# Nanobody Mutations Against an NF-κB Inhibitor-like Protein

The target is nuclear factor of kappa light polypeptide protein enhancer in B-cells inhibitor-like 1, from *Desmophyllum pertusum*.

Target sequence: MPSKADEEARHIYDKKVGSFIENTPSTIRYADVPWPCDGTAEDMVAVMLSGEEEQNVIRKRIKELALFWHPDKFFLRFGDNLSSQDRELITDAVLDISKQISAFWKGNDSEMQCT

Starting nanobody, numbered sequentially from its first residue: QVQLVESGGGLVQAGGSLRLSCAASGNSISVLDAGWYRQTPGSQRELVATIDLEAPDAAGNTNYVDSVKGRFTISGDNAKNTVYLQMSSLKPEDTAVYYCNLFIDDLGRGPFTMYWGQGTQVTVSS

In silico complex, binder last:
């Protein structure tokens, strides 16, 4: 069951990403990236999906998150701005998030074979 | 393995039109999202337009960079796994290499596989 706290966490994340896109630093340090939380990639995906239980909305949300955090898209968009000091750490975290989103999609897709 | 076929580029006079197409073929694939990007020498590859190919007729399914709004139309045929870019009222500043980008759920290789076309040159002369 979604709660207002779960819904708020998702909206806080969305605002953080929107602000980052709008005001992208010329040199992106690890702390500048709009990480959803301090935890694992699984924790981060949970934050990004929190407060939503409607399966069609969840599917669309996962796809949007997969596009943003996909290494090809993320580094095409931000790669030239990443600080050389933090590039490896940011890369590893983005790859971890992307893998976790893919795992969630696989589990969700097999349960929701809607045509 | 997914195969991409891009077509439609070339030389056109200012004010003219071109239609780019990009088709994905392969077994057990679903194109989830598609787009066109362009690049000039010395610049980063720029987003031109995207489309949600799962809902190609839905409101809000497309996005465009401001410089092409009203002149370019992205569309798709999800039965053919194909995306199109209709370019009208072309200007010399539209000259670039155009790249198709497909975001594919490939049941054989896994979800969220990203494919890029080889690029097609569009040249708009005065």
């Amino acid at each position: 069951m979604p709660s207002k706290a779960d819904e708020e966490a998702r909206h806080i994340y969305d605002k953080k990403v929107g602000s980052f896109i709008e005001n992208t630093p010329s040199t992106i340090r690890y702390a500048d990236v709009p990480w959803p939380c301090d935890g694992t990639a699984e924790d981060m995906v949970a934050v990004m999906l929190s407060g939503e239980e409607e399966q069609n909305v969840i599917r669309k949300r996962i796809k949007e998150l997969a596009l943003f955090w996909h290494p090809d898209k993320f580094f095409l968009r931000f790669g030239d701005n990443l600080s050389s000091q933090d590039r490896e750490l940011i890369t590893d975290a983005v790859l971890d998030i992307s893998k976790q989103i893919s795992a969630f999609w696989k589990g969700n897709d097999s349960e929701m074979q809607c045509t | 393995q997914v195969q991409l076929v891009e077509s439609g580029g070339g030389l056109v006079q200012a004010g003219g039109s071109l239609r780019l197409s990009c088709a994905a073929s392969g077994n057990s694939i679903s194109v989830l999202d598609a787009g066109w990007y362009r690049q000039t020498p010395g610049s980063q590859r720029e987003l031109v337009a995207t489309i949600d190919l799962e809902a190609p007729d839905a409101a809000g399914n497309t996005n465009y960079v401001d410089s092409v709004k009203g002149r370019f139309t992205i569309s798709g045929d999800n039965a053919k796994n194909t995306v199109y870019l209709q370019m009208s009222s072309l200007k010399p500043e539209d000259t670039a290499v155009y790249y198709c980008n497909l975001f594919i759920d490939d049941l054989g290789r896994g979800p969220f596989t990203m494919y890029w076309g080889q690029g097609t040159q569009v040249t708009v002369s005065s």

Every structure and every binding outcome described here was computed from predicted models; none was measured.

## Step 1: Positions 103 and 105

The first mutations to the starting nanobody were glutamate in place of Phe103 and arginine in place of Asp105, both in CDR3. The predicted effect was strongly negative, so the starting design remained the best design so far. Phe103 had packed against target Ala66, Leu67 and His70, while Asp105 only brushed target Trp105. The double mutant gave no reliable placement on the target. A likely reason is that a charged glutamate suits the nonpolar surface of Ala66 and Leu67 poorly, though the arginine's share is unknown.

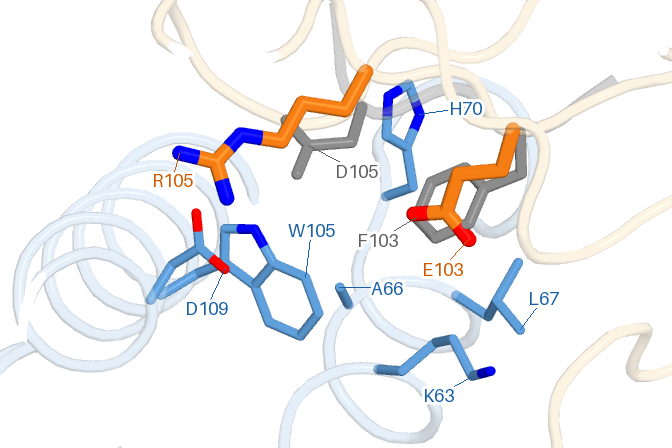
Glutamate in place of Phe103 and arginine in place of Asp105, laid onto the earlier pose, with the old side chains gray, the new ones orange and target residues including Ala66, Leu67 and Trp105 blue. Only one of the repeated predictions is pictured each time, with dashes for its possible hydrogen bonds; the description keeps to bonds found in a majority of the models.

## Step 2: Positions 105 and 112

Next came glutamate in place of Asp105 and histidine in place of Phe112, again in CDR3. Together they were predicted to be neutral, and neither was carried forward. Phe112 had packed on target Ile62, Ala66, Ser102 and Trp105, and its backbone hydrogen-bonded to target His70. His112 kept only Ser102 and Trp105, adding a hydrogen bond to Ser102. Glu105 formed a salt bridge with target Arg59 but lay near the like-charged target Asp109. Gains and losses may simply have offset each other.

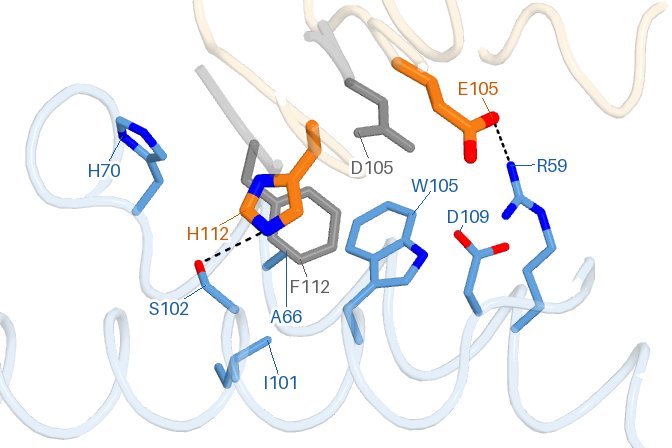
Histidine in place of Phe112 and glutamate in place of Asp105, near target Arg59, Ser102, Trp105 and Asp109.

## Step 3: Positions 33 and 105

Serine in place of Asp33, in CDR1, was combined with asparagine in place of Asp105. This pair was predicted to bind much worse, and the best design so far stood unchanged. Asp33 had packed on target Leu67, and Asp105 had made only slight contact with target Trp105. With both changed, the model could not place the binder dependably. Both mutations removed a negative charge, which may matter beside a target surface rich in lysine and arginine, but the pair does not show which loss counted.

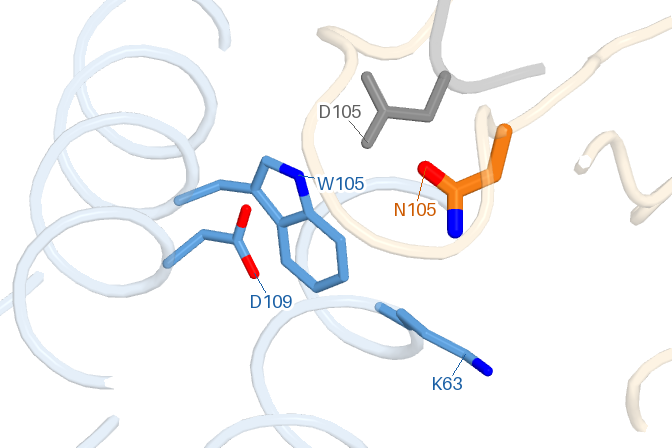
Asparagine in place of Asp105, near target Lys63, Trp105 and Asp109.

## Step 4: Positions 52 and 101

Here the mutations were leucine in place of Asp52, in CDR2, and glutamine in place of Asn101, in CDR3. They were expected to reduce affinity severely, and both were dropped. Asp52 had formed a salt bridge with target Lys63, and Asn101 had hydrogen-bonded to target Lys73. No trustworthy binding pose emerged for the variant. Leucine has no charge with which to pair Lys63, a plausible part of the loss; the effect of the longer Gln101 cannot be separated from it.

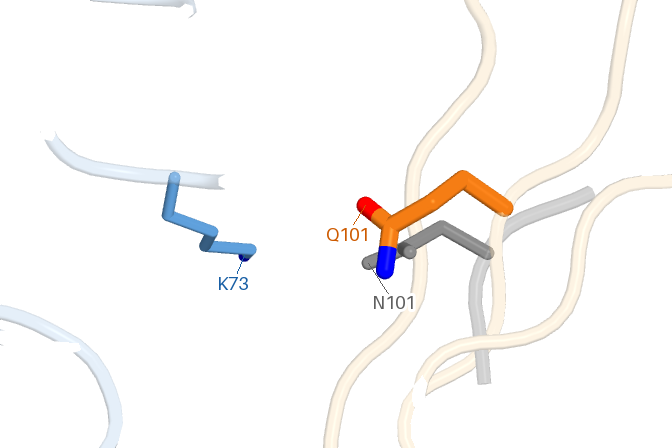
Glutamine in place of Asn101, near target Lys73.

## Step 5: Positions 103 and 112

Two CDR3 aromatics were changed at once, with valine in place of Phe103 and tyrosine in place of Phe112. The modelled interaction became far weaker, leaving the starting design in front. Phe103 had covered target Ala66, Leu67 and His70; Phe112 had packed on Ile62, Ala66, Ser102 and Trp105 of the target. The new pair yielded no well-defined interface. Valine is nonpolar but smaller than phenylalanine, so it may have filled the space less well, while tyrosine brought a polar hydroxyl to a largely nonpolar area.

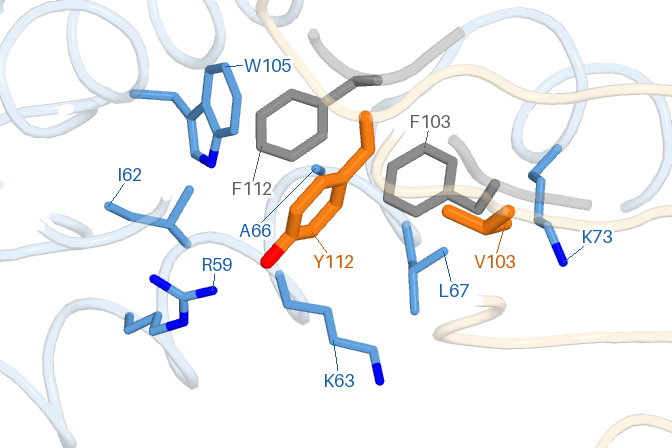
Tyrosine in place of Phe112 and valine in place of Phe103, near target Ile62, Ala66, Leu67 and Trp105.

## Step 6: Positions 53 and 109

Proline in place of Leu53, in CDR2, was paired with threonine in place of Arg109, in CDR3. The predicted effect was positive, and both mutations were carried forward into a new best design. Neither position held a steady target contact before or after. Elsewhere, the backbone of Leu32 gained a hydrogen bond to target Lys63, Phe103 reached target Lys73, and Asp105 packed on target Trp105. Phe112 lost Ile62 and Met114 lost His70. These indirect shifts do not clearly explain the gain, nor show which mutation produced it.

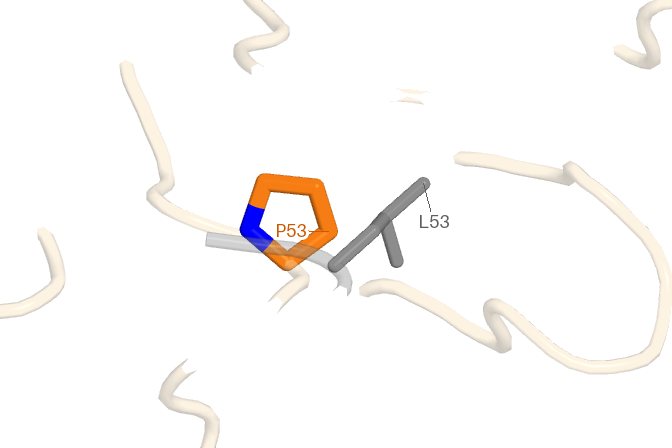
Proline in place of Leu53, with no target residue close enough to be drawn.

## Step 7: Positions 103 and 111

Isoleucine was placed at two CDR3 positions, in place of Phe103 and in place of Pro111. The result was predicted to be neutral, so the best design so far kept its phenylalanine and proline. Ile103 held on to target Leu67 and Lys73 but lost Ala66 and His70. Ile111 gave up Pro111's packing on target Ser102, Trp105 and Lys106. In partial exchange, Phe112 gained Leu67 and the backbone of Gly110 hydrogen-bonded to Ser102. Isoleucine is bulky and nonpolar, which may be why position 103 tolerated it.

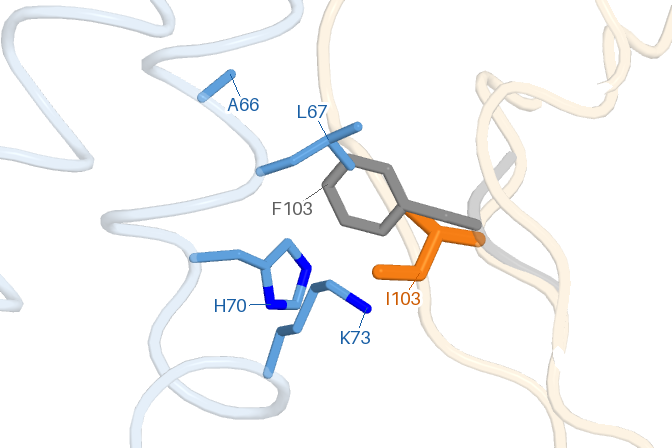
Isoleucine in place of Phe103, near target Ala66, Leu67, His70 and Lys73.

## Step 8: Positions 54 and 112

The mutations were glutamine in place of Glu54, in CDR2, and tyrosine in place of Phe112. Affinity was expected to fall sharply, and neither was kept. Glu54 had formed salt bridges with target Arg59 and Lys63; Gln54 made no lasting contact. Tyr112 still packed on target Ala66 and Trp105, gained Lys63 and Leu67, and kept its backbone hydrogen bond to His70, yet the whole pose moved. The missing negative charge at position 54 is a likely contributor, although Tyr112 was changed alongside it.

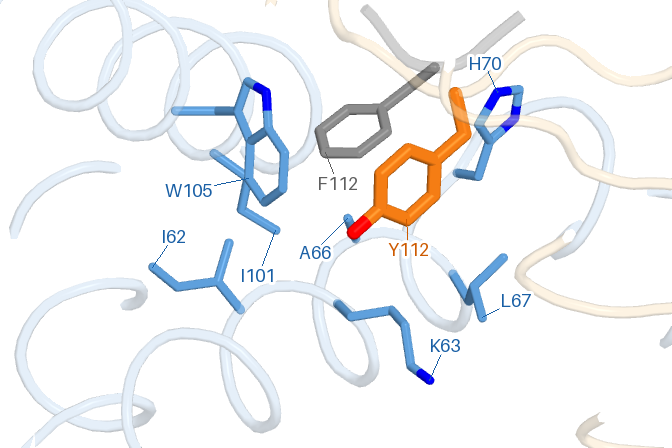
Tyrosine in place of Phe112, near target Lys63, Ala66, Leu67, His70 and Trp105.

## Step 9: Positions 101 and 103

Tryptophan in place of Asn101 was tried with glutamine in place of Phe103. This combination was predicted to be highly deleterious, and the best design so far was retained. Trp101 packed on target Lys73 and Leu76, where Asn101 had made only light contact. Gln103, however, merely grazed the residues Phe103 had covered: Ala66, Leu67, His70 and Lys73. Glu54 also lost its salt bridge with target Arg59. Polar glutamine is probably a poor match for this nonpolar patch, and the added tryptophan packing did not make up for the losses.

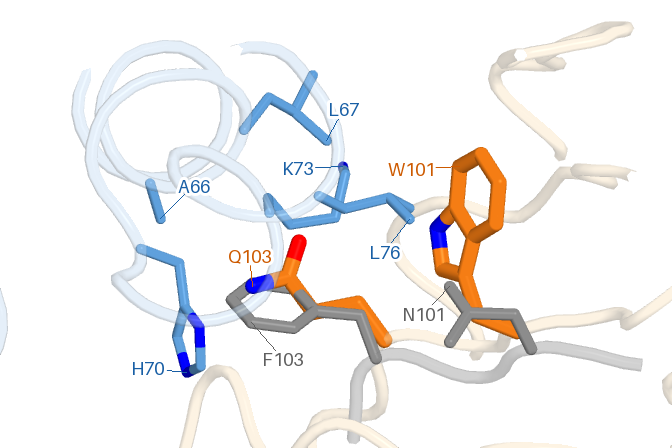
Glutamine in place of Phe103 and tryptophan in place of Asn101, near target Ala66, Leu67, Lys73 and Leu76.

## Step 10: Positions 32 and 52

Isoleucine in place of Leu32, in CDR1, was joined to serine in place of Asp52. The pair was predicted to bind worse, and it was set aside. Leu32 had packed on target Lys63 and Trp105, with a backbone hydrogen bond to Lys63; Ile32 made only faint contact with target Leu67. Ser52 lost the salt bridge to Lys63, as expected for an uncharged side chain. The pose also moved, costing Glu54 its link to Arg59 and Asp105 its contacts with Trp105.

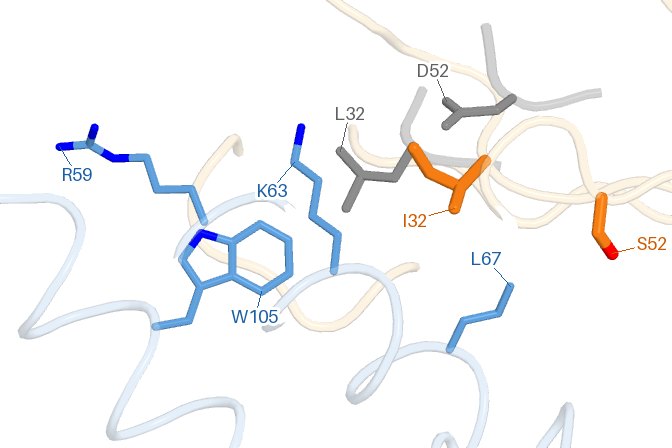
Isoleucine in place of Leu32 and serine in place of Asp52, near target Arg59, Lys63, Leu67 and Trp105.

## Step 11: Positions 101 and 114

In CDR3, glutamine in place of Asn101 was combined with histidine in place of Met114. The predicted effect was strongly negative, and the best design so far did not change. Asn101 had touched target Lys73 and Leu76 lightly, while Met114 had packed on target Asp72 and Lys73. The variant had no convincing pose. Histidine is more polar than methionine and may pack less well there, but Gln101 was present too, so the cause stays open.

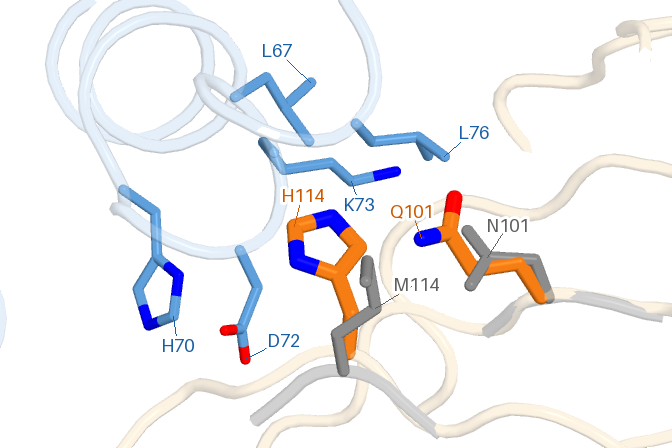
Histidine in place of Met114 and glutamine in place of Asn101, laid onto the earlier pose, near target Asp72, Lys73 and Leu76.

## Step 12: Positions 32 and 101

Phenylalanine in place of Leu32 was tested with aspartate in place of Asn101. The modelled interaction weakened greatly, and both were discarded. Phe32 still packed on target Lys63 and Trp105 but lost the backbone hydrogen bond to Lys63. Asp101 gained a salt bridge with target Lys73, as its charge would suggest. Meanwhile Pro111 lost Trp105 and Lys106, and Phe112 lost Ser102. One new charge pair evidently did not compensate, perhaps because of these losses elsewhere.

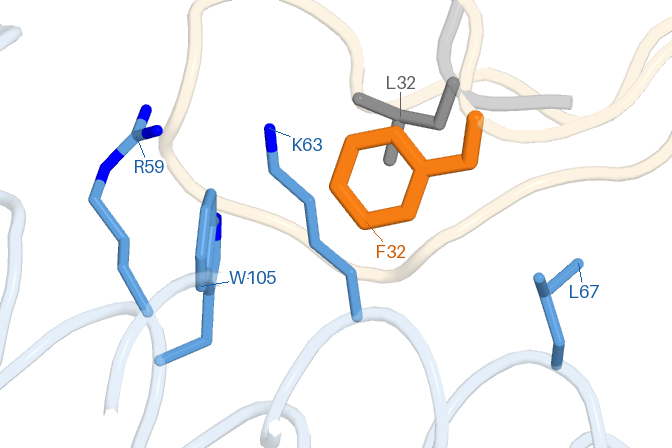
Phenylalanine in place of Leu32, near target Arg59, Lys63, Leu67 and Trp105.

## Step 13: Positions 111 and 112

Arginine in place of Pro111 came with leucine in place of Phe112. The pair was predicted to be beneficial and became part of the best design so far, alongside Pro53 and Thr109. Locally, contacts shrank: Arg111 had no steady partner, and Leu112 kept only target Trp105. In the framework, Tyr37 gained a hydrogen bond to target Lys73, while Gln44 packed on target Leu76 and hydrogen-bonded to its backbone. Those gains may have helped, but the contacts do not fully explain the improvement or divide the credit.

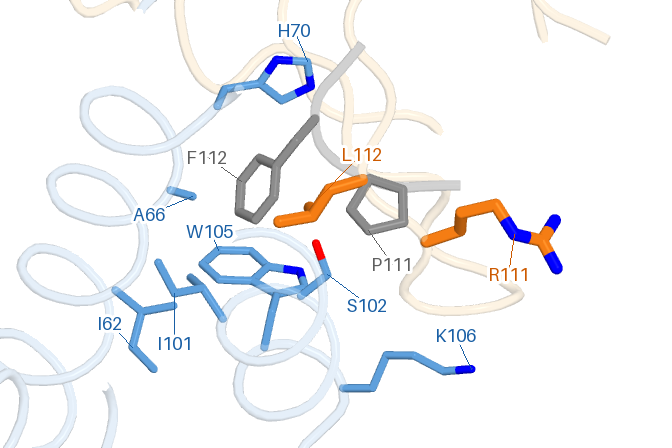
Leucine in place of Phe112 and arginine in place of Pro111, near target Ala66, His70, Ser102, Trp105 and Lys106.

## Step 14: Positions 32 and 52

Glutamine in place of Leu32 was paired with tryptophan in place of Asp52. It was predicted to bind much worse, and neither mutation was adopted. Leu32 had packed on target Lys63 and Trp105, and Asp52 had formed its salt bridge with Lys63. The new pair left the binder without a credible placement. Tryptophan cannot replace aspartate's negative charge opposite Lys63, which probably contributed; the polar Gln32 may have added to the harm.

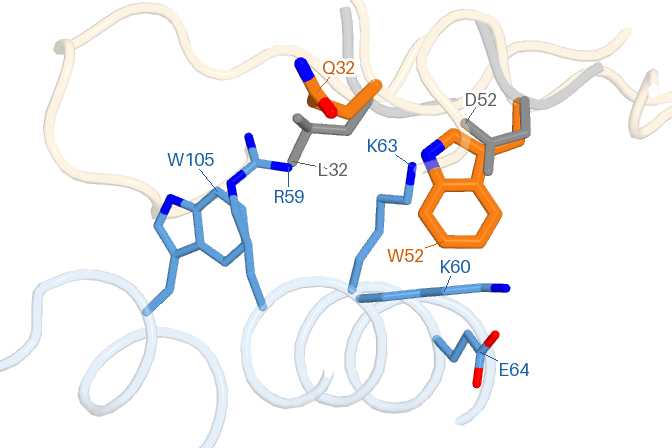
Tryptophan in place of Asp52 and glutamine in place of Leu32, laid onto the earlier pose, near target Arg59, Lys63 and Trp105.

## Step 15: Positions 105 and 114

Glutamate in place of Asp105 was combined with serine in place of Met114. The two were expected to reduce affinity, and the best design so far was left as it was. Glu105 kept both the hydrogen bond and the packing that Asp105 made with target Trp105. Ser114 packed only on target Asp72, with a backbone hydrogen bond there, and lost His70 and Lys73. Tyr37 and Gln44 also lost their contacts with Lys73 and Leu76. Serine's small size may explain the reduced packing at position 114.

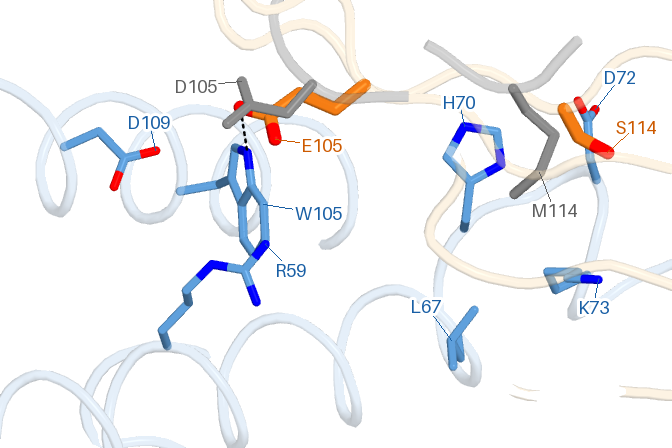
Serine in place of Met114 and glutamate in place of Asp105, near target His70, Asp72, Lys73 and Trp105.

## Step 16: Positions 52 and 114

Finally, glutamate in place of Asp52 was tried with lysine in place of Met114. The predicted effect was severely negative, and neither was accepted. Asp52 had bridged to target Lys63, and Met114 had packed on His70, Asp72 and Lys73 of the target. No dependable pose was found. Glutamate preserves the negative charge, so charge alone may not satisfy position 52; Lys114 could also be repelled by target Lys73. The pair cannot separate these possibilities.

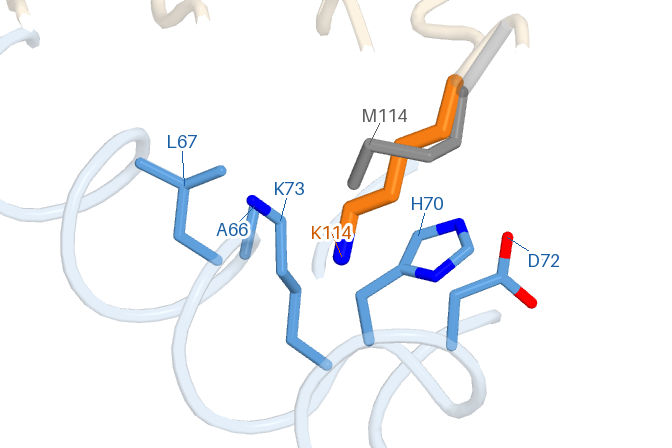
Lysine in place of Met114, laid onto the earlier pose, near target His70, Asp72 and Lys73.

## The final design

The overall best was the design from step 13, carrying Pro53, Thr109, Arg111 and Leu112. It was predicted to bind far better than the starting nanobody, with a confidently modelled interface.

Final sequence: QVQLVESGGGLVQAGGSLRLSCAASGNSISVLDAGWYRQTPGSQRELVATIDPEAPDAAGNTNYVDSVKGRFTISGDNAKNTVYLQMSSLKPEDTAVYYCNLFIDDLGTGRLTMYWGQGTQVTVSS

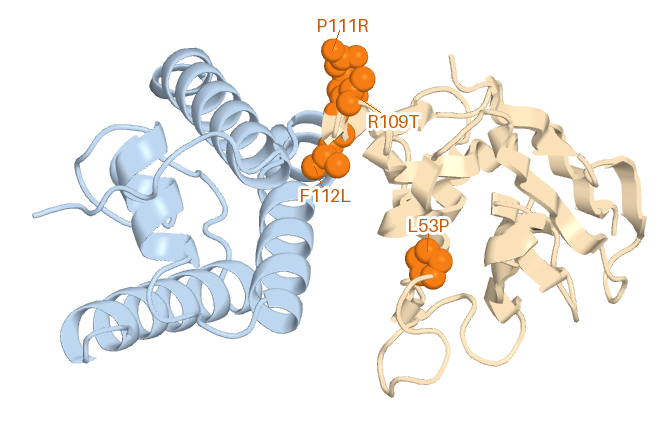
The whole final complex, with the target pale blue, the binder pale orange and the side chains that differ from the start shown as orange spheres.

## What this target wants from a binder

The predictions favor acidic side chains in CDR2 facing target Arg59 and Lys63. Glu54 bridges both, and Asp52 pairs with Lys63. Every replacement tried at these positions accompanied a weaker prediction, even glutamate at 52, though always beside another mutation. Asp33 also appears worth keeping, on the evidence of one paired test.

Against target Ala66 and Leu67, position 103 favors a bulky nonpolar side chain. Phenylalanine was retained and isoleucine was tolerated, whereas pairs containing valine, glutamine or glutamate did much worse. Leu32 and Met114 likewise seem best left alone: no substitute was neutral or better. Asn101 is similar, since neither more bulk nor a new charge there came with a gain.

Position 112, beside target Trp105, favors leucine, at least together with Arg111. Histidine was neutral in its pair, and tyrosine appeared in two strongly deleterious ones. At position 105, aspartate remains the safest choice, while glutamate gave mixed results.

Pro53 and Thr109 improved the prediction without touching the target, so positions outside the contact surface also deserve testing. The main things to avoid are losing the CDR2 acids, placing polar or charged groups at position 103, and assuming that one added contact will repay losses elsewhere.